Q: The target is an esterase with this sequence: MPEVTIERTVEWYDTDAAGHQHHSVILRWAEAAEAELLRQHDVAWLFGRTPRVRHEVDYRSRLWFGEVCKTRFWVDRFGRTSLTFAFEVHGQNGLVANGSVVVVHAEPDQDKATPWPDEVVAALGGRS

The starting minibinder is: MARFEAEVGNVHAIVEVFDDPEGGRVRIRVEFPGFPRPRDDSDLAEMNFAFADLLSQVRRELPDRYDRVEEVLRGILRRYAR

Folding the sequences together gives this model.
Amino acid sequence: MPEVTIERTVEWYDTDAAGHQHHSVILRWAEAAEAELLRQHDVAWLFGRTPRVRHEVDYRSRLWFGEVCKTRFWVDRFGRTSLTFAFEVHGQNGLVANGSVVVVHAEPDQDKATPWPDEVVAALGGRS
Amino acid sequence: MARFEAEVGNVHAIVEVFDDPEGGRVRIRVEFPGFPRPRDDSDLAEMNFAFADLLSQVRRELPDRYDRVEEVLRGILRRYAR
Repeated sequence: MPEVTIERTVEWYDTDAAGHQHHSVILRWAEAAEAELLRQHDVAWLFGRTPRVRHEVDYRSRLWFGEVCKTRFWVDRFGRTSLTFAFEVHGQNGLVANGSVVVVHAEPDQDKATPWPDEVVAALGGRS
Repeated sequence: MARFEAEVGNVHAIVEVFDDPEGGRVRIRVEFPGFPRPRDDSDLAEMNFAFADLLSQVRRELPDRYDRVEEVLRGILRRYAR
């Protein structure tokens, strides 16, 4: 099961004027983790070939300026034409958010999901 | 749970908002039954119009969650609008 963890800090521009939590970082960090996972497995070229069919984000607690967070991001399910990524964001006081992204394989000029190329199956696929 | 739906051209998008009674937990789900693949400015415009429609509905029916839904939708759009 392919997995990555990245570390990011809540920056001042990620908060409002009162320092209240700003949740837009969750998706930004999940995307950064996804990019890192794809790069580590030499399939970064998949960018633009994985349309999203579902996003789910469960926001559980607040983030504050200066908080150091770890985003754990992994392949949760690998299908013939689809892929489910899952992620968890952990702050200093526990789980801040978790969620999933379901993507399908489709070339830029195709309107239907197609099987993953053998290279992607080898890199990200495996027994669940 | 609140559900909002929009269809613009080839873009079909569904937003579902699940509120926690304790007020500290919110789940946002966004689905695309016909998965959008913006290939040019016209395709991207359809996605933008669908998201604007969804946000208009959320502002009207669930104003307290408008900002959170907007954050999720903008995050998704950023993936496509390079």

Where do they meet?

A: The binder's third strand pairs with target residues Val53 to Tyr59. The following loop reaches target Pro51 and Ala106 to Ala113, while the second helix faces target His23 to Glu31. All structures and effects on binding here are computed predictions, not measurements.

Q: Taking the start as the current lead, what is the net effect of Arg68→Glu in the binder's helix?

A: A predicted loss in binding. Glu68 keeps arginine's contact with target His23 but not Tyr59, and binder Arg79 loses its hydrogen bond to target Thr50.

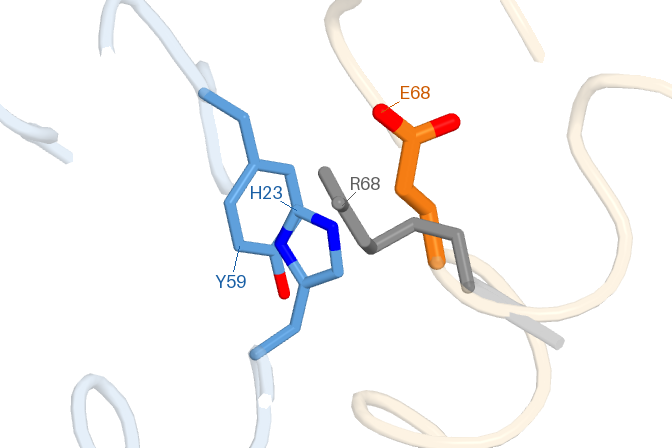
Arg68→Glu beside target His23 and Tyr59, with the old side chain gray, the new orange and target residues blue. Each close-up shows one of several predicted models, with close polar atoms joined by dashes; the discussion ignores those that don't recur across predictions.

Q: Would Gly24→Asp/Arg68→Glu/Arg78→Glu, if built, beat the current lead?

A: Probably not; it is predicted to fall short. Asp24 and Glu68 form salt bridges with target Arg62, but position 78 loses its bridge to target Glu31, possibly a poor trade.

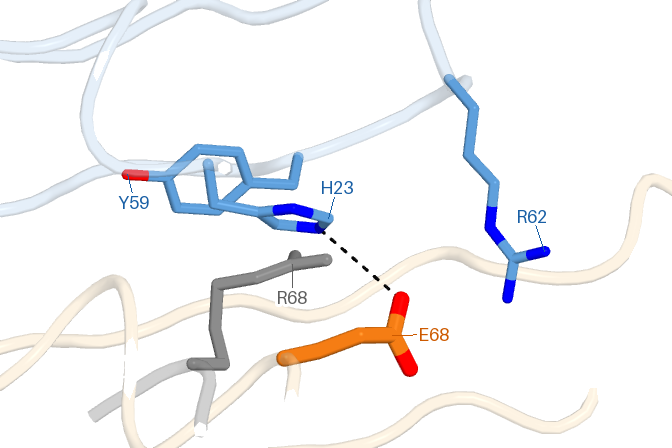
Arg68→Glu with target His23, Tyr59 and Arg62.

Q: Does the strand variant Arg29→Thr bind more tightly?

A: No, about as tightly in the prediction. Threonine still touches target Arg54. Losing the salt bridge to target Glu56 may be offset by removing a positive charge beside Arg54.

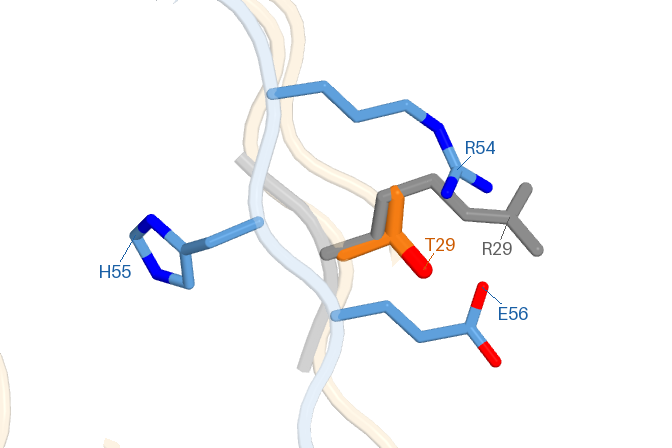
Arg29→Thr with target Arg54, His55 and Glu56.

Q: What does Phe32→Val do to binding?

A: It brings a large predicted loss. Phe32 hydrogen-bonds to target Val53 through the backbone and rests against it. The variant cannot be placed reliably, so no new contacts explain the result.

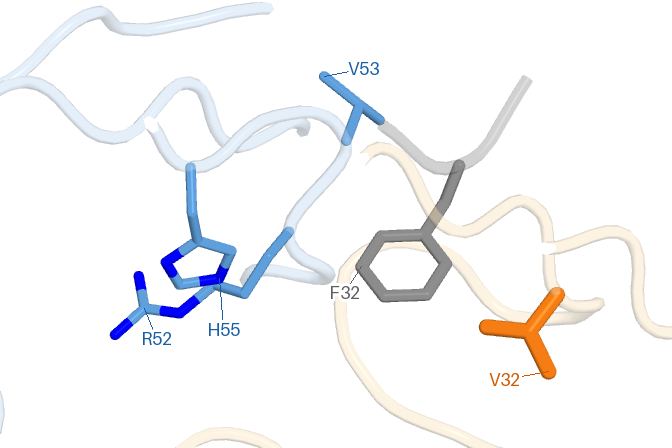
Phe32→Val laid onto the earlier pose, with target Arg52, Val53 and His55.

Q: Would the loop variant Arg37→Ser beat the current lead?

A: Probably not; it is expected to fall far short. Arginine hydrogen-bonds to the backbone of target Glu107, Pro108 and Gln110. Serine presumably lacks the reach, though its placement is uncertain.

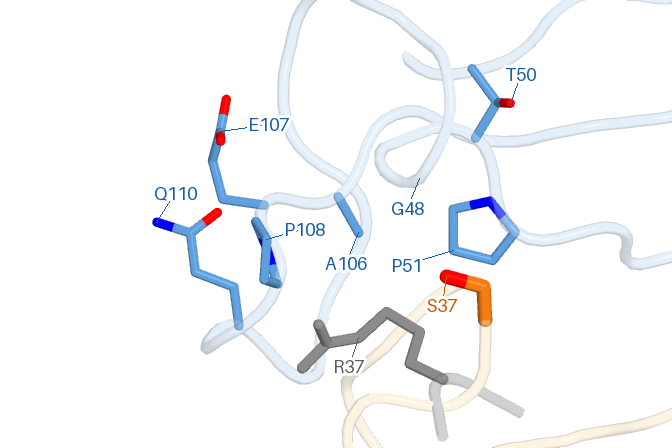
Arg37→Ser laid onto the earlier pose, with target Pro51, Glu107, Pro108 and Gln110.

Q: Does Arg27→Ala tighten binding?

A: No, predicted binding is far weaker, with no dependable arrangement. Arg27 lies across target Glu56 and salt-bridges Asp58, an acidic patch that a methyl group probably cannot complement.

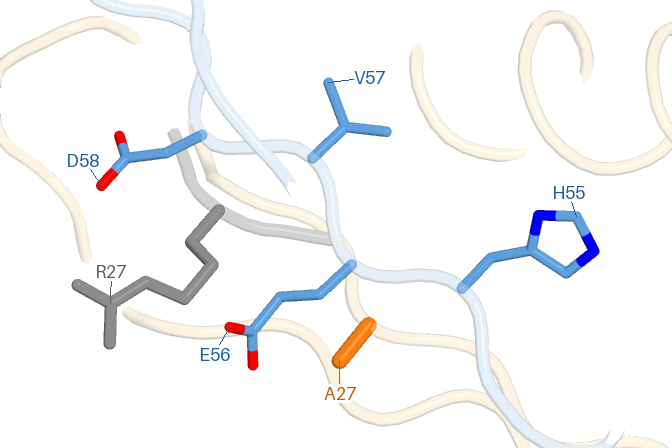
Arg27→Ala laid onto the earlier pose, with target Glu56 and Asp58.

Q: What is the net effect of Arg37→Pro/Arg68→Glu/Tyr80→Phe?

A: A computed loss. Pro37 touches target Pro51 and Arg52 but lacks arginine's hydrogen bonds, and Glu68 makes no lasting contact. Phe80, without a hydroxyl, exchanges a bond to the target's Arg52 backbone for packing against His55.

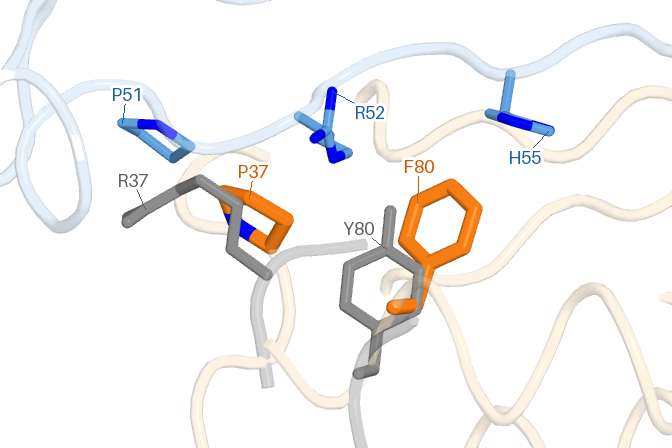
Arg37→Pro/Tyr80→Phe with target Pro51, Arg52 and His55, the old binder laid onto the new pose.

Q: Would Gly24→Asp/Pro36→Val/Arg68→Glu outdo the current lead?

A: Most likely, yes; predicted binding improves, and it becomes the current lead. Pro36 only grazes the target, whereas Val36 forms a backbone hydrogen bond with target Arg52, plausibly because valine has the amide hydrogen that proline lacks. Glu68 meets target His23 and Tyr59, and Asp24 makes little contact. The other two substitutions appear in an earlier losing variant, which points toward Val36 without isolating it.

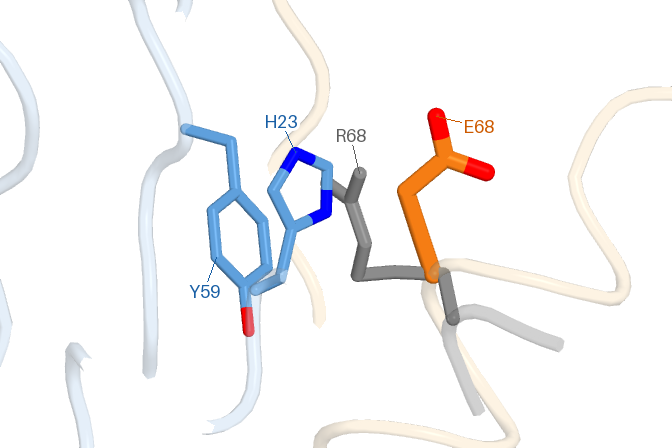
Arg68→Glu with target His23 and Tyr59.

Q: Does Asp24→Gly/Glu68→Arg/Gly75→Asn bind more tightly than this new lead?

A: No, much less tightly, as modelled. Asn75 gains contact with target Leu27, but Arg68 sits near the like-charged target Arg62. Binder Val36 also loses its backbone bond, so valine alone does not guarantee it.

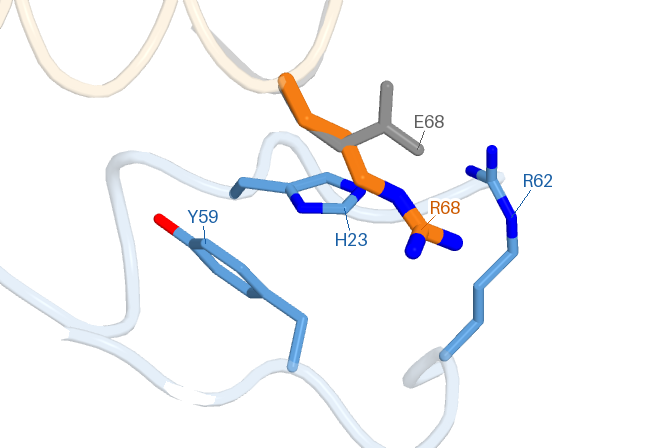
Glu68→Arg with target His23, Tyr59 and Arg62.

Q: How does Val26→Leu/Phe32→Gly/Arg37→Leu affect binding overall?

A: A large loss is predicted. Both strand positions keep their backbone bonds, but Leu37 retains only target Pro51, and its nonpolar side chain cannot hydrogen-bond. Glycine may also loosen the strand.

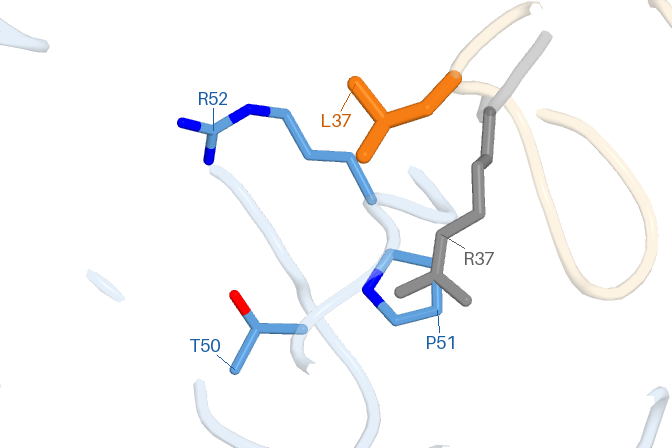
Arg37→Leu with target Thr50, Pro51 and Arg52, the old binder laid onto the new pose.

Q: If built, would Val36→Ser beat the current lead?

A: Probably not; it is predicted to trail badly, with no reliable placement. Serine could in principle make valine's backbone bond to target Arg52, so valine's branched, nonpolar side chain may matter too.

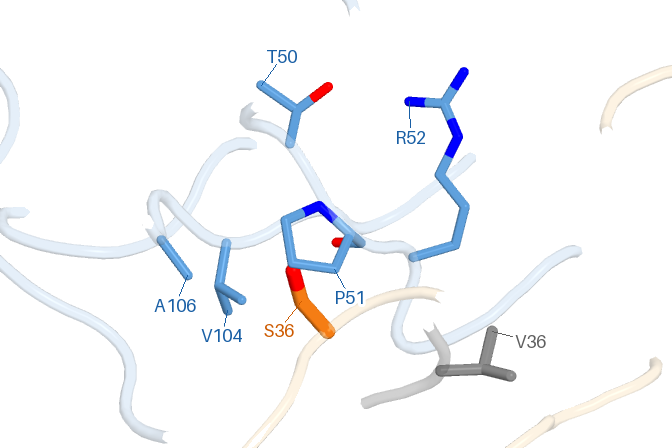
Val36→Ser laid onto the earlier pose, with target Pro51, Arg52 and Val104.

Q: Is Ile28→Leu/Arg37→Asp/Arg78→Ser a tighter binder?

A: No, a far weaker one by prediction. Asp37 loses hold of the target loop, perhaps because a carboxylate cannot donate hydrogen bonds to backbone carbonyls. Leu28 stays paired with target Val57 but leaves Tyr59, while position 78 remains marginal.

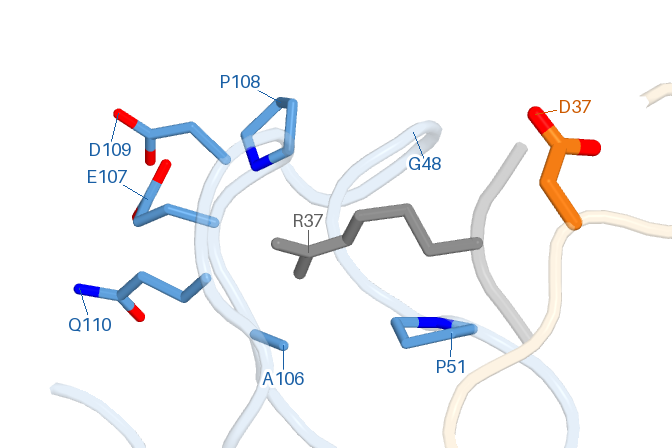
Arg37→Asp with target Pro51 and Ala106 to Gln110.

Q: What is the net result of Ile28→Val/Phe32→Leu/Arg79→Gln?

A: A modelled loss. Both strand positions stay paired, but the smaller Val28 leaves target Tyr59. Neutral Gln79 touches target Leu27, giving up a salt bridge to target Glu31 and packing against Phe47 and Arg52.

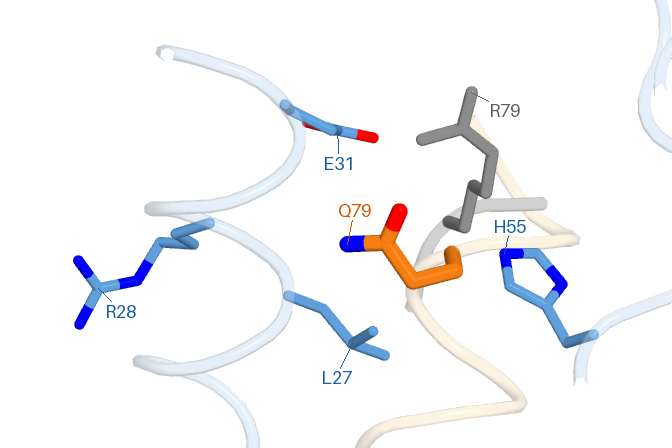
Arg79→Gln with target Leu27, Arg28 and Glu31, the old binder laid onto the new pose.

Q: Would Arg25→Val/Arg37→Glu/Val72→Leu overtake the current lead?

A: Probably not; weaker binding is expected. Val25 loses a salt bridge to target Asp58, and Glu37 finds no stable partner. Leu72 keeps target Tyr59 but swaps Leu27 and Val57 for His23 and Ile26.

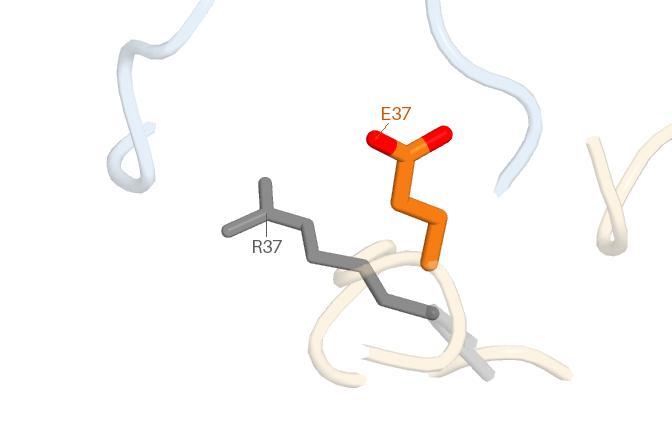
Arg37→Glu, the old binder laid onto the new pose, with no target residue near enough to draw.

Q: Does Val36→Pro/Ile76→Val/Arg78→Glu bind more tightly?

A: No, far less tightly in the prediction. Proline removes the backbone bond to target Arg52, and neighbouring binder Arg37 loses bonds to target Pro108 and Gln110. Val76 moves from target His55 to Leu27, and Glu78 only skims target Arg28.

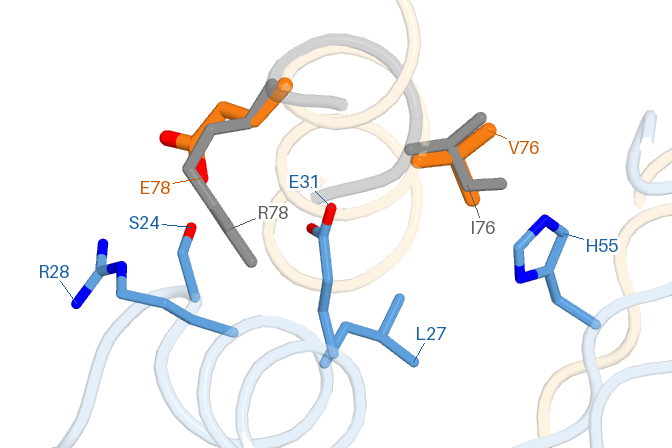
Ile76→Val/Arg78→Glu with target Leu27, Arg28, Glu31 and His55.

Q: On balance, what does Phe35→Tyr/Glu68→His/Val72→Ile do?

A: It lowers predicted binding. Phe35 nestles among target Pro51, Val104, Ala106, Asp111 and Lys112, whereas Tyr35 merely brushes Val53, suggesting the hydroxyl fits poorly. The helix could share the blame: His68 loses target Tyr59, and Ile72 loses target Leu27 and Val57.

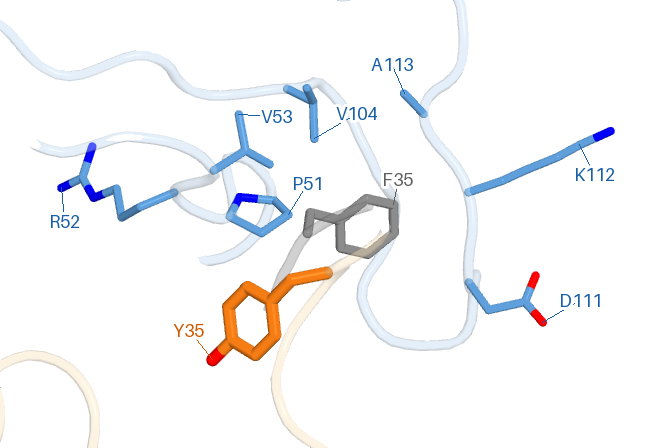
Phe35→Tyr with target Pro51, Val53, Val104, Asp111 and Lys112.

Q: Would Arg25→Lys/Val26→Ala/Arg27→Tyr beat the current lead?

A: Probably not; the prediction puts it far behind. Lys25 lacks the salt bridge to target Asp58, Ala26 loses its backbone bond to target Tyr59, and Tyr27 leaves target Glu56. This end of the pairing seems to fray.

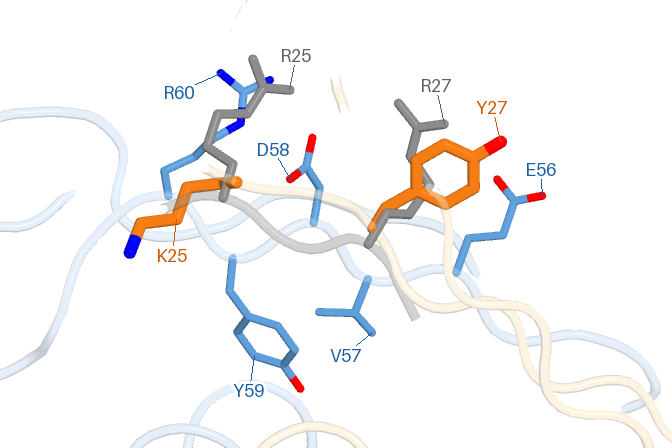
Arg25→Lys/Arg27→Tyr with target Glu56 to Arg60.

Q: Does Arg25→Tyr/Val36→Asp/Ile76→Ser hold the target more tightly?

A: No, much less tightly, as computed. The replaced residues engage target Asp58, Arg52 and His55 respectively, but the variant's position is too uncertain to show which substitution matters.

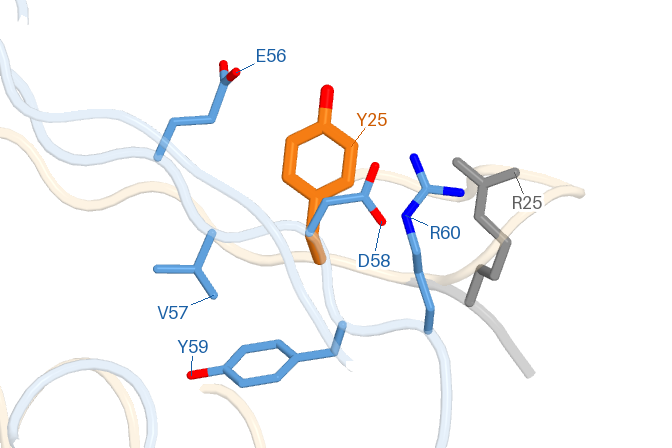
Arg25→Tyr laid onto the earlier pose, with target Asp58, Tyr59 and Arg60.

Q: What is the net effect of Glu71→Ala in the helix?

A: A predicted gain, making this the current lead. Alanine keeps contact with target His23 but drops a hydrogen bond to the Ser24 backbone, while binder Val36 gains packing against target Arg52. The contacts do not clearly explain the gain; perhaps alanine avoids partly burying a charge.

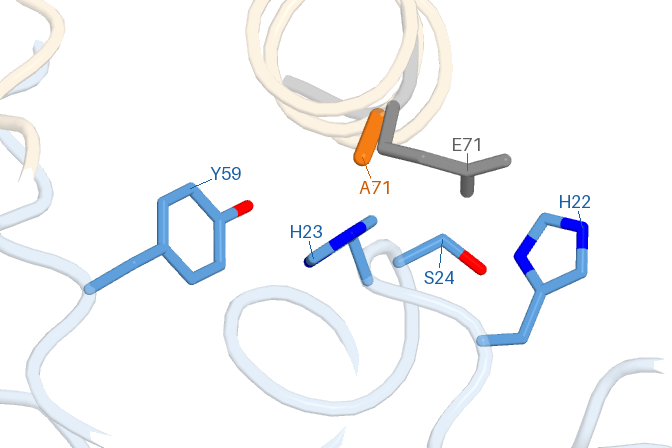
Glu71→Ala with target His22, His23, Ser24 and Tyr59.

Q: Which design is best overall?

A: The one carrying Gly24→Asp/Pro36→Val/Arg68→Glu/Glu71→Ala, predicted to bind far better than the start, with a confidently modelled interface: MARFEAEVGNVHAIVEVFDDPEGDRVRIRVEFPGFVRPRDDSDLAEMNFAFADLLSQVRRELPDRYDEVEAVLRGILRRYAR

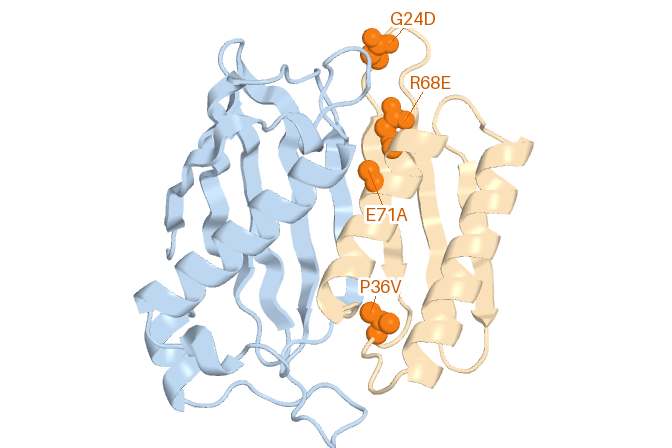
The final complex, target pale blue and binder pale orange, with side chains that differ from the start as orange spheres.

Q: What does this target want from a binder?

A: The predictions favor a strand paired through binder Val26, Ile28, Val30 and Phe32, with Arg25 and Arg27 facing the target's acidic patch. Position 29 tolerates threonine, but Ala27 and Val32 fare badly.

In the binder's loop, they favor Phe35 against a largely nonpolar patch, Val36 bonded to target Arg52, and Arg37 reaching the target's loop backbone. Avoid serine at 36 or 37; every variant replacing Arg37 loses ground.

On the binder's helix, they favor a small Ala71, nonpolar Val72 and Ile76, and Arg79 near target Glu31. Glu68 loses alone and succeeds only alongside Asp24 and Val36. The preferences at binder positions 25, 26, 28, 35, 72, 76 and 79 rest on combined substitutions, and Val30 on its contacts alone, so those are less certain.